# Mutating a minibinder against a bacterial HU family DNA-binding protein

The target is a bacterial HU family DNA-binding protein: MAKKPAKKKWGKPTKKAATKKTTKTKTMTAKPIKLPKKREASRPRNTQTLSYTFSEFVENVKDFCGLPKRSEAKEICEDIANFIKDSLRRGYKIPLLGLGKLYVRQSKARMGRNPQTGEMVHIPARKRVRFSAAKALKEAVL

The starting design is an 80-residue minibinder: SDNDEIVANVIRVFFFLIAQFNPELGREKERIKRKFEEGGGNALAEVIDDMERLVRRRQPPGSSGFTELMRLVRLARKYA

Computed backbone of the complex, before any changes:
């Protein structure tokens, strides 16, 4: 065995200390790959706002998805965010896997009263980003 | 091994992203997903190869979908 020990060079089968380097020991499907464990989100450090920073959010995504590094989880999060922004810019609706839908709605042009002056003014049509939460999400937070 | 678990988690993120953002690939993804679920650790290398072939066949190079999904393929291969 080319087991490796560099100092024992002739074809002596000295096994390397690399059981997981030997693919032949995995020829069977004897044990399934572990499923991701349920995890609890870490608490936001800002106890006043209870708002995650972006870095804290990414750390939780890393842990929930079982990814190895925060930088890798960050890249994935940024890719998803960029896709969502670009899609909304194009007018597309985005279903978020059981959480609800993101979309852009255009408010109608109308006449309204300026609350500062009382004057009637023309209010132009505007695009607004909306999120319509799914029923299952609304019920989960009760 | 710890690497097999990491690879499996990356593969699950790949399936999630296709289900959420690339549903047109869903039939092909389900075929790969069955190999992943049935084959355990022994199938990971083949699953990653299948993932790469799917992305290269179905996503135009330079598209956001190609970039996104290929990043996951490369990540899984890094730890395989």

All structures and outcomes here are computed predictions, and none has been tested experimentally.

The binder meets the site mainly through its first and fourth helices. Helix 1 runs from a target loop around Ile33 and Lys34, past target Cys65 and Gly66, to a hydrophobic patch formed by target Ile80, Phe83, Ile94 and Leu97. Helix 4 lies along a target helix bearing the acidic Glu72, Glu75 and Asp79. Each candidate is made from the running best, initially the starting design.

## Candidate 1

By the model's reckoning, the variant with Arg12 to Ile and Tyr79 to Arg is a far weaker binder than the running best. In the starting design, binder Arg12 on helix 1 hydrogen-bonds to the backbone of target Lys34 and leans on target Leu35, while binder Tyr79 on helix 4 covers target Pro68. Isoleucine cannot make that side-chain bond, and arginine lacks the ring. The variant has no reliable placement on the target, so either loss may matter.

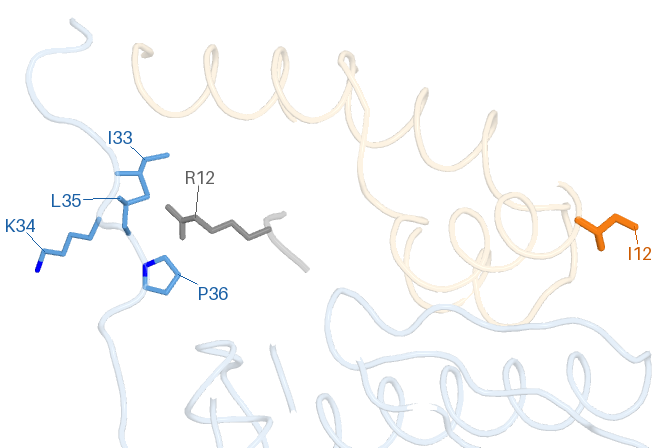
Arg12 to Ile, overlaid on the earlier pose, with the old side chain gray, the new one orange and target Ile33, Lys34, Leu35 and Pro36 blue. In every panel, a dashed line is a polar contact in that particular model; the description keeps to bonds found in a majority of the models.

## Candidate 2

Arg12 to Met with Gln20 to Ile has the predicted effect of reducing target engagement. Both original helix 1 residues hydrogen-bond to the target's backbone, Arg12 at target Lys34 and Gln20 at target Leu97. Neither new side chain can donate such a bond, a plausible cause, although the modelled complex is too uncertain to confirm it.

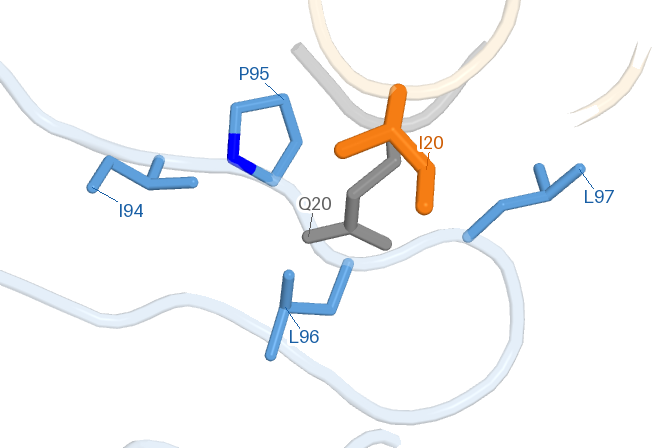
Gln20 to Ile beside target Ile94, Pro95, Leu96 and Leu97.

## Candidate 3

If you mutate Ser1 to Ala and Leu72 to Tyr, predicted binding goes down sharply. Binder Ser1 has no lasting target contact, whereas binder Leu72 on helix 4 rests against target Ile76. No dependable pose emerges, but tyrosine may be too bulky for the space between the helices.

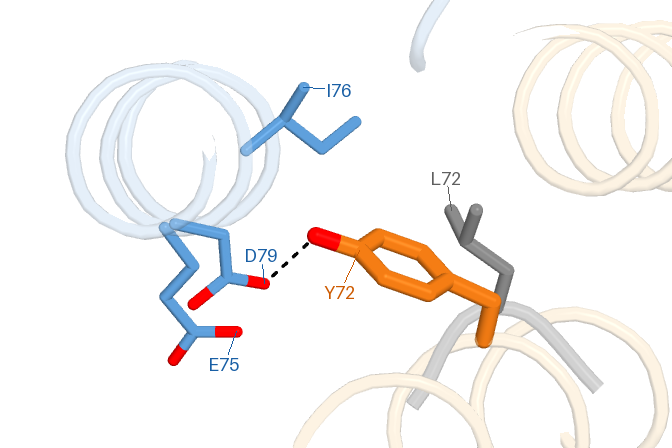
Leu72 to Tyr beside target Glu75, Ile76 and Asp79.

## Candidate 4

Gln20 to Glu and Gly41 to Ala, applied together, yield a binder predicted to be about equivalent to the running best. The pose shifts, and binder Glu20 stays against target Leu97 while its hydrogen bond moves to the backbone of target Gly98. Binder Ala41, on helix 3, only grazes target Lys26, Lys31 and Ile33. The exchange of bonds appears even, and neither mutation is kept.

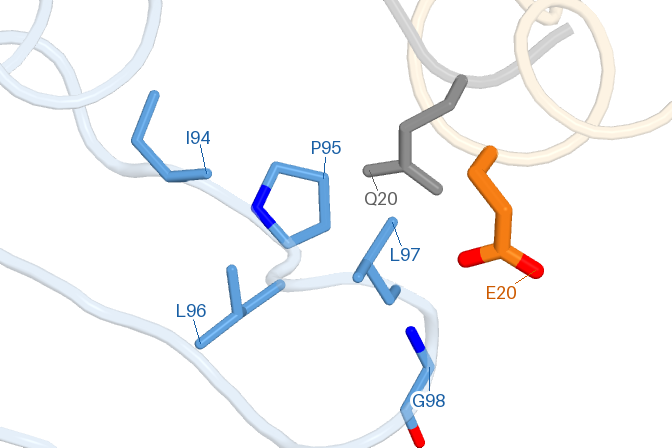
Gln20 to Glu beside the target stretch from Ile94 to Gly98.

## Candidate 5

Under Val13 to Ile and Gly40 to Asn, computed affinity holds steady. On helix 1, the larger Ile13 reaches target Leu67 as well as Cys65, while binder loop residue 40 gives up a faint touch on target Ile33. The pose shifts, and binder Asn9, Arg12 and Asn42 lose packing against target Gly66, Leu35 and Thr27, respectively. Gains and losses may cancel, and the starting design remains the running best.

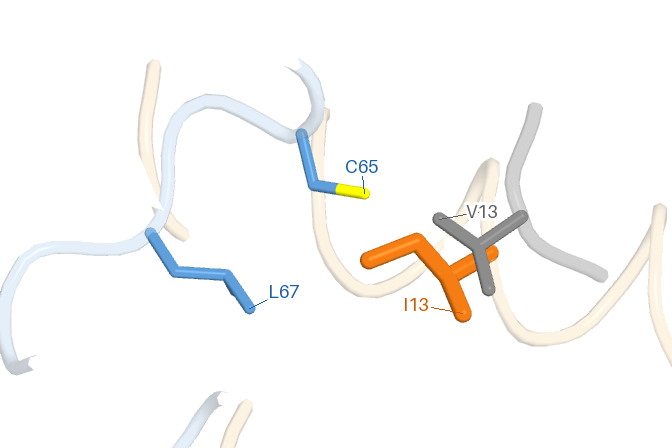
Val13 to Ile beside target Cys65 and Leu67.

## Candidate 6

The variant with Asn9 to Ile and Arg71 to Val is, in the model, a much weaker binder than the running best. Binder Asn9 on helix 1 hydrogen-bonds to the backbone of target Gly66, and binder Arg71 on helix 4 forms salt bridges with target Glu75 and Asp79. Hydrocarbon side chains can supply neither interaction, which may explain why the variant cannot be placed with confidence.

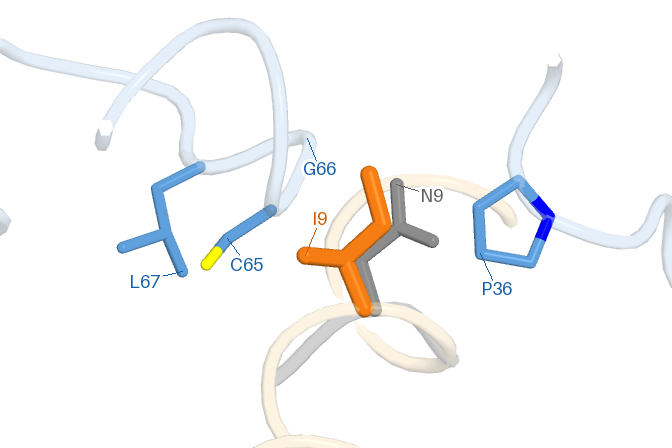
Asn9 to Ile, overlaid on the earlier pose, near target Pro36, Cys65, Gly66 and Leu67.

## Candidate 7

For Ile6 to Leu with Leu75 to Ile, modelled target engagement is greatly reduced. Binder Ile6 on helix 1 sits against target Pro68, and binder Leu75 on helix 4 against target Glu72. Both swaps preserve size and hydrophobicity, so side-chain branching may matter, but there is no trustworthy pose to explain the drop.

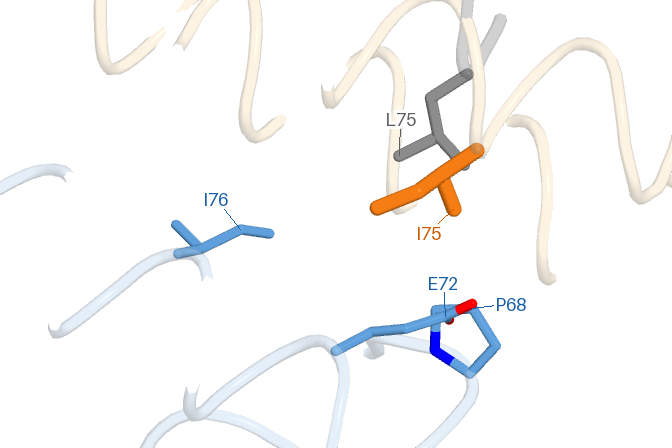
Leu75 to Ile beside target Pro68, Glu72 and Ile76.

## Candidate 8

If you change Gln20 to Leu and Arg71 to His, binding is expected to go down. Leucine cannot reproduce the glutamine's bond to the backbone of target Leu97. Histidine, short and mostly neutral, is poorly suited to bridging target Glu75 and Asp79. Lost charge pairing is a reasonable inference, though the variant's position on the target is unresolved.

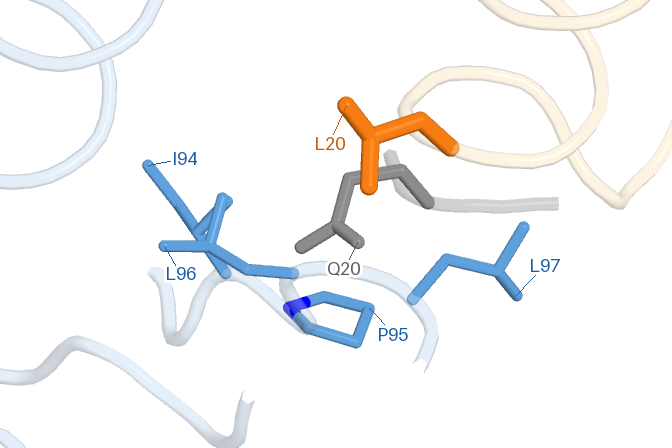
Gln20 to Leu beside target Ile94, Pro95, Leu96 and Leu97.

## Candidate 9

Gly41 to Ala and Leu72 to Thr, applied to the starting design, yield a tighter predicted binder. The contacts do not explain why. Binder Ala41 merely brushes target Lys31 and Ile33, binder Thr72 loses the leucine's contact with target Ile76, and binder Asn42 leaves target Thr27. Alanine may steady helix 3 better than glycine, although it brings no net gain in candidate 4. Both mutations are carried forward.

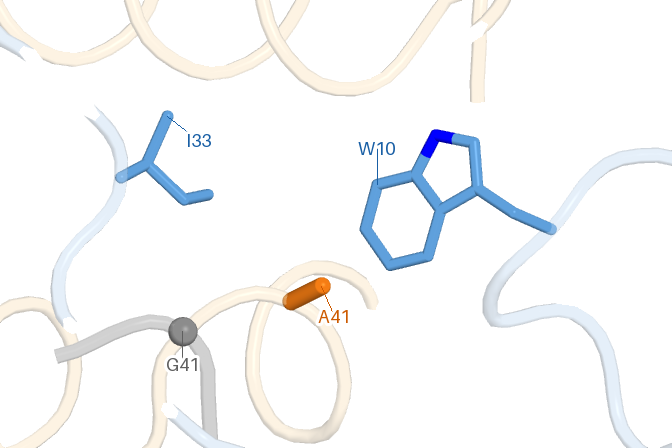
Gly41 to Ala with target Trp10 and Ile33.

## Candidate 10

Under Val13 to Ile and Asn22 to Phe, predicted affinity goes up. Binder Ile13 adds target Leu67 and Ile76 to the valine's contact with target Cys65. In the loop after helix 1, binder Phe22 meets target Phe83, where asparagine has no steady partner, and binder Glu68 settles against target Asp79. Since Ile13 gives no net gain in candidate 5, the aromatic contact may be the difference, though it is never tested alone. This becomes the running best.

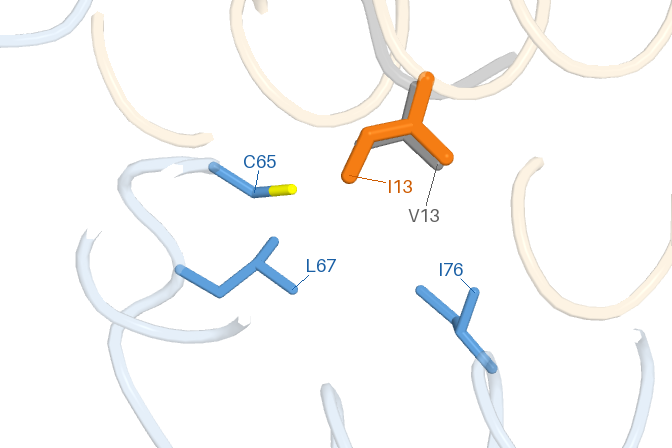
Val13 to Ile beside target Cys65, Leu67 and Ile76.

## Candidate 11

By the model's estimate, the variant with Asn9 to Asp and Tyr79 to His binds far more weakly than the running best. Binder Asn9 touches target Pro36 and bonds to the backbone of target Gly66. Binder Tyr79 lies on target Pro68 and Glu72, hydrogen-bonding to the latter. Aspartate replaces a hydrogen-bond donor with a negative charge, and histidine has less reach than tyrosine. Either could be responsible, and no credible pose separates them.

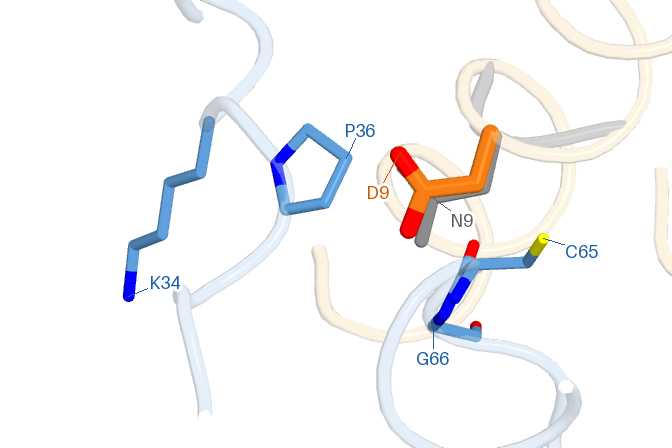
Asn9 to Asp, overlaid on the earlier pose, near target Lys34, Pro36, Cys65 and Gly66.

## Candidate 12

The computed effect of Phe21 to Val with Arg71 to Met is a large reduction in target engagement. Binder Phe21, at the end of helix 1, nestles among target Ile80, Phe83, Ile94 and Leu97, a patch that valine is probably too small to fill. Methionine keeps much of arginine's length but has no charge to offer target Glu75 and Asp79. How the variant would dock is unclear.

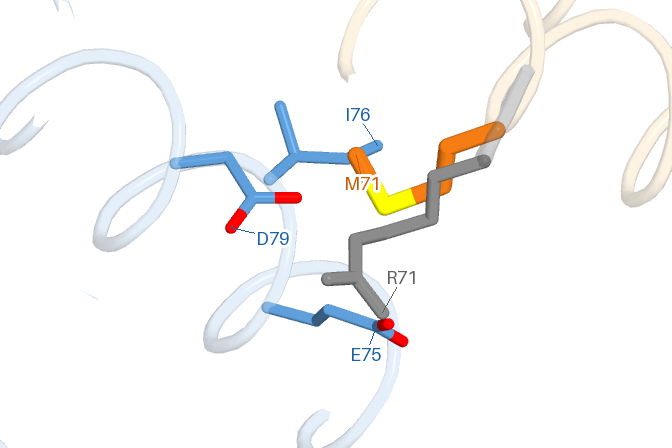
Arg71 to Met beside target Glu75, Ile76 and Asp79.

## Candidate 13

If you mutate Ala8 to Leu and Glu38 to Ser, modelled binding falls steeply. Binder Leu8 on helix 1 touches target Ile33 just as alanine does, and binder position 38 on helix 2 has no steady contact in either form. Binder Arg12 loses its packing against target Leu35, while binder Gln20 gains a bond to the backbone of target Pro95. These modest changes do not account for so large a fall.

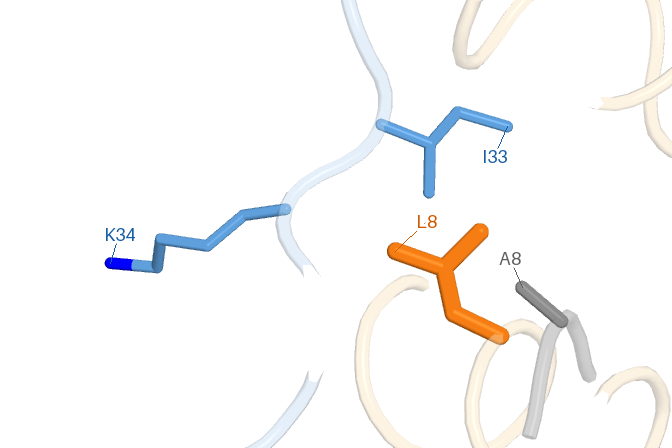
Ala8 to Leu beside target Ile33 and Lys34.

## Candidate 14

Ala41 to Tyr and Glu68 to Leu, applied to the running best, yield a far tighter binder in the prediction. On helix 4, binder Glu68 lies against the like-charged target Asp79. Leucine keeps that contact without the charge and extends to hydrophobic target Ile80 and Phe83, probably a better chemical match.

Binder Tyr41 rests on target Ile33, replacing the alanine's packing and backbone hydrogen bond with target Lys31. Elsewhere, binder Ser64 now touches and hydrogen-bonds to target Asp86, and binder Arg12 loses contact with target Leu35. Both mutations are carried forward.

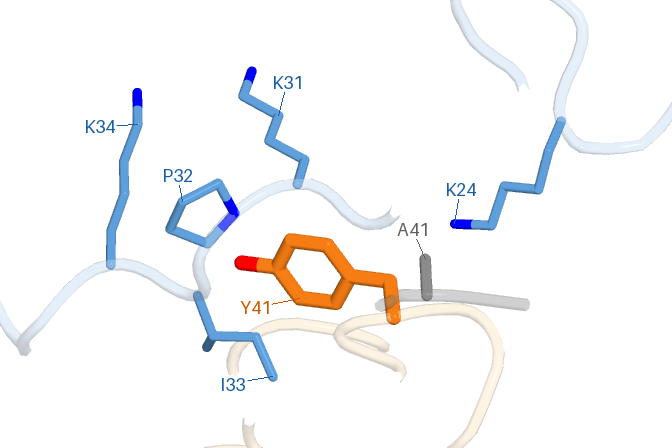
Ala41 to Tyr near target Lys24, Lys31, Pro32, Ile33 and Lys34.

## Candidate 15

Under Arg12 to Lys and Arg71 to Lys, expected affinity is about unchanged. Binder Lys12 keeps the backbone bond to target Lys34, though not that to target Ile33. Binder Lys71 loses the arginine's packing but retains salt bridges with target Glu75 and Asp79. Every candidate with another replacement at either position fares worse, suggesting that a long, positive hydrogen-bond donor is what counts. The running best keeps its arginines.

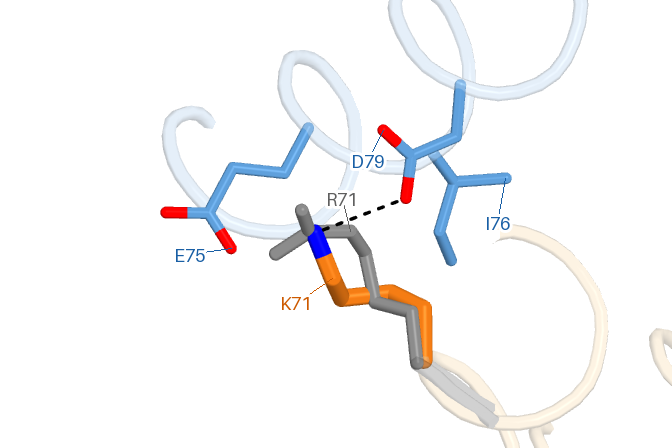
Arg71 to Lys beside target Glu75, Ile76 and Asp79.

## Candidate 16

The variant with Ile6 to Thr and Thr67 to Arg is modelled as about as good a binder as the running best. Binder Thr6, branched like isoleucine, still meets target Pro68. On helix 4, binder Arg67 turns a glancing contact with target Asp79 into closer packing, but forms no salt bridge. Binder Arg12 loses its bond to the backbone of target Ile33. Neither mutation is retained.

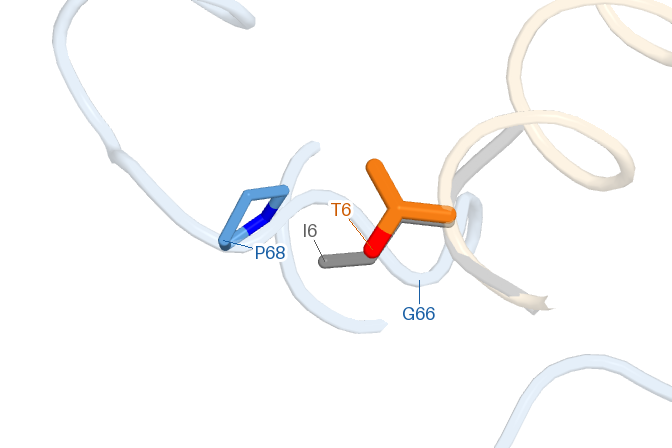
Ile6 to Thr beside target Gly66 and Pro68.

## Candidate 17

For Gln20 to Ser with Asn42 to Ala, predicted target engagement is comparable to the running best, which stays in place. Binder Ser20 loses the backbone bond to target Leu97 and only skims that region. On helix 3, binder Ala42 sheds faint contacts with target Lys24, Met28 and Ala30. These interactions may be dispensable, or offset as binder Asn9 reaches target Cys65 and binder Tyr41 bonds to the backbone of target Lys34.

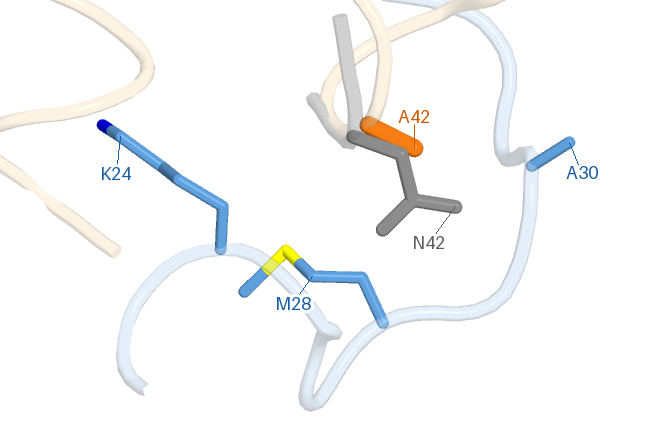
Asn42 to Ala near target Lys24, Met28 and Ala30.

## Candidate 18

If you change Gln20 to Met and Tyr41 to Ala, predicted binding stays put. Binder Met20 lies against target Leu96 and Leu97 without the glutamine's hydrogen bond, and binder Ala41 makes only slight contact with target Lys31 and Ile33. The tolerated loss of tyrosine points to binder Leu68 as the likelier source of the gain in candidate 14, unless methionine compensates here. Neither mutation is kept.

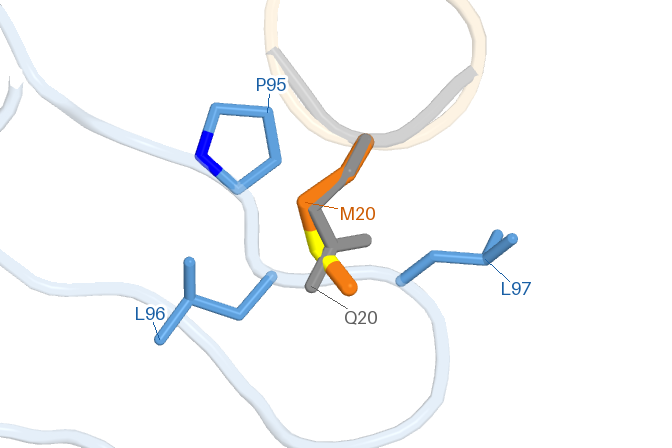
Gln20 to Met beside target Pro95, Leu96 and Leu97.

## The overall result

Candidate 14 is the best design overall: SDNDEIVANVIRIFFFLIAQFFPELGREKERIKRKFEEGGYNALAEVIDDMERLVRRRQPPGSSGFTLLMRTVRLARKYA

Relative to the start, it carries Val13 to Ile, Asn22 to Phe, Gly41 to Tyr, Glu68 to Leu and Leu72 to Thr. It is predicted to bind far better, and its interface is modelled with confidence.

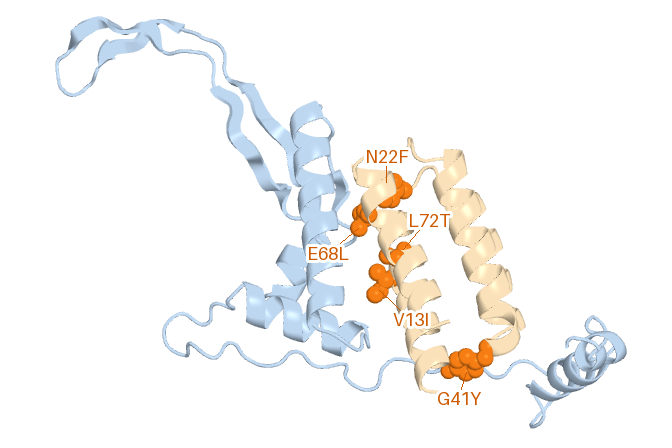
The whole final complex, with the target pale blue, the binder pale orange and side chains that differ from the start as orange spheres.

## What this target wants from a binder

The predictions favor hydrophobic coverage of the patch around target Ile80 and Phe83, supplied by binder Phe21, Phe22 and Leu68, with binder Ile13 against target Cys65 and Leu67. They also favor specific polar partners: Arg or Lys at binder position 71 for target Glu75 and Asp79, Arg or Lys at binder position 12 for the backbone of target Lys34, and binder Asn9 for the backbone of target Gly66. Binder Leu75 and Tyr79 are worth keeping beside target Glu72. Binder positions 20 and 41 appear more permissive.

Because the mutations come in pairs, each assignment is an inference. With that caution, the predictions argue against removing the positive charge at binder position 12 or 71, replacing binder Asn9, shrinking binder Phe21, adding bulk at binder position 8 or 72, or leaving an acid at binder position 68 against target Asp79.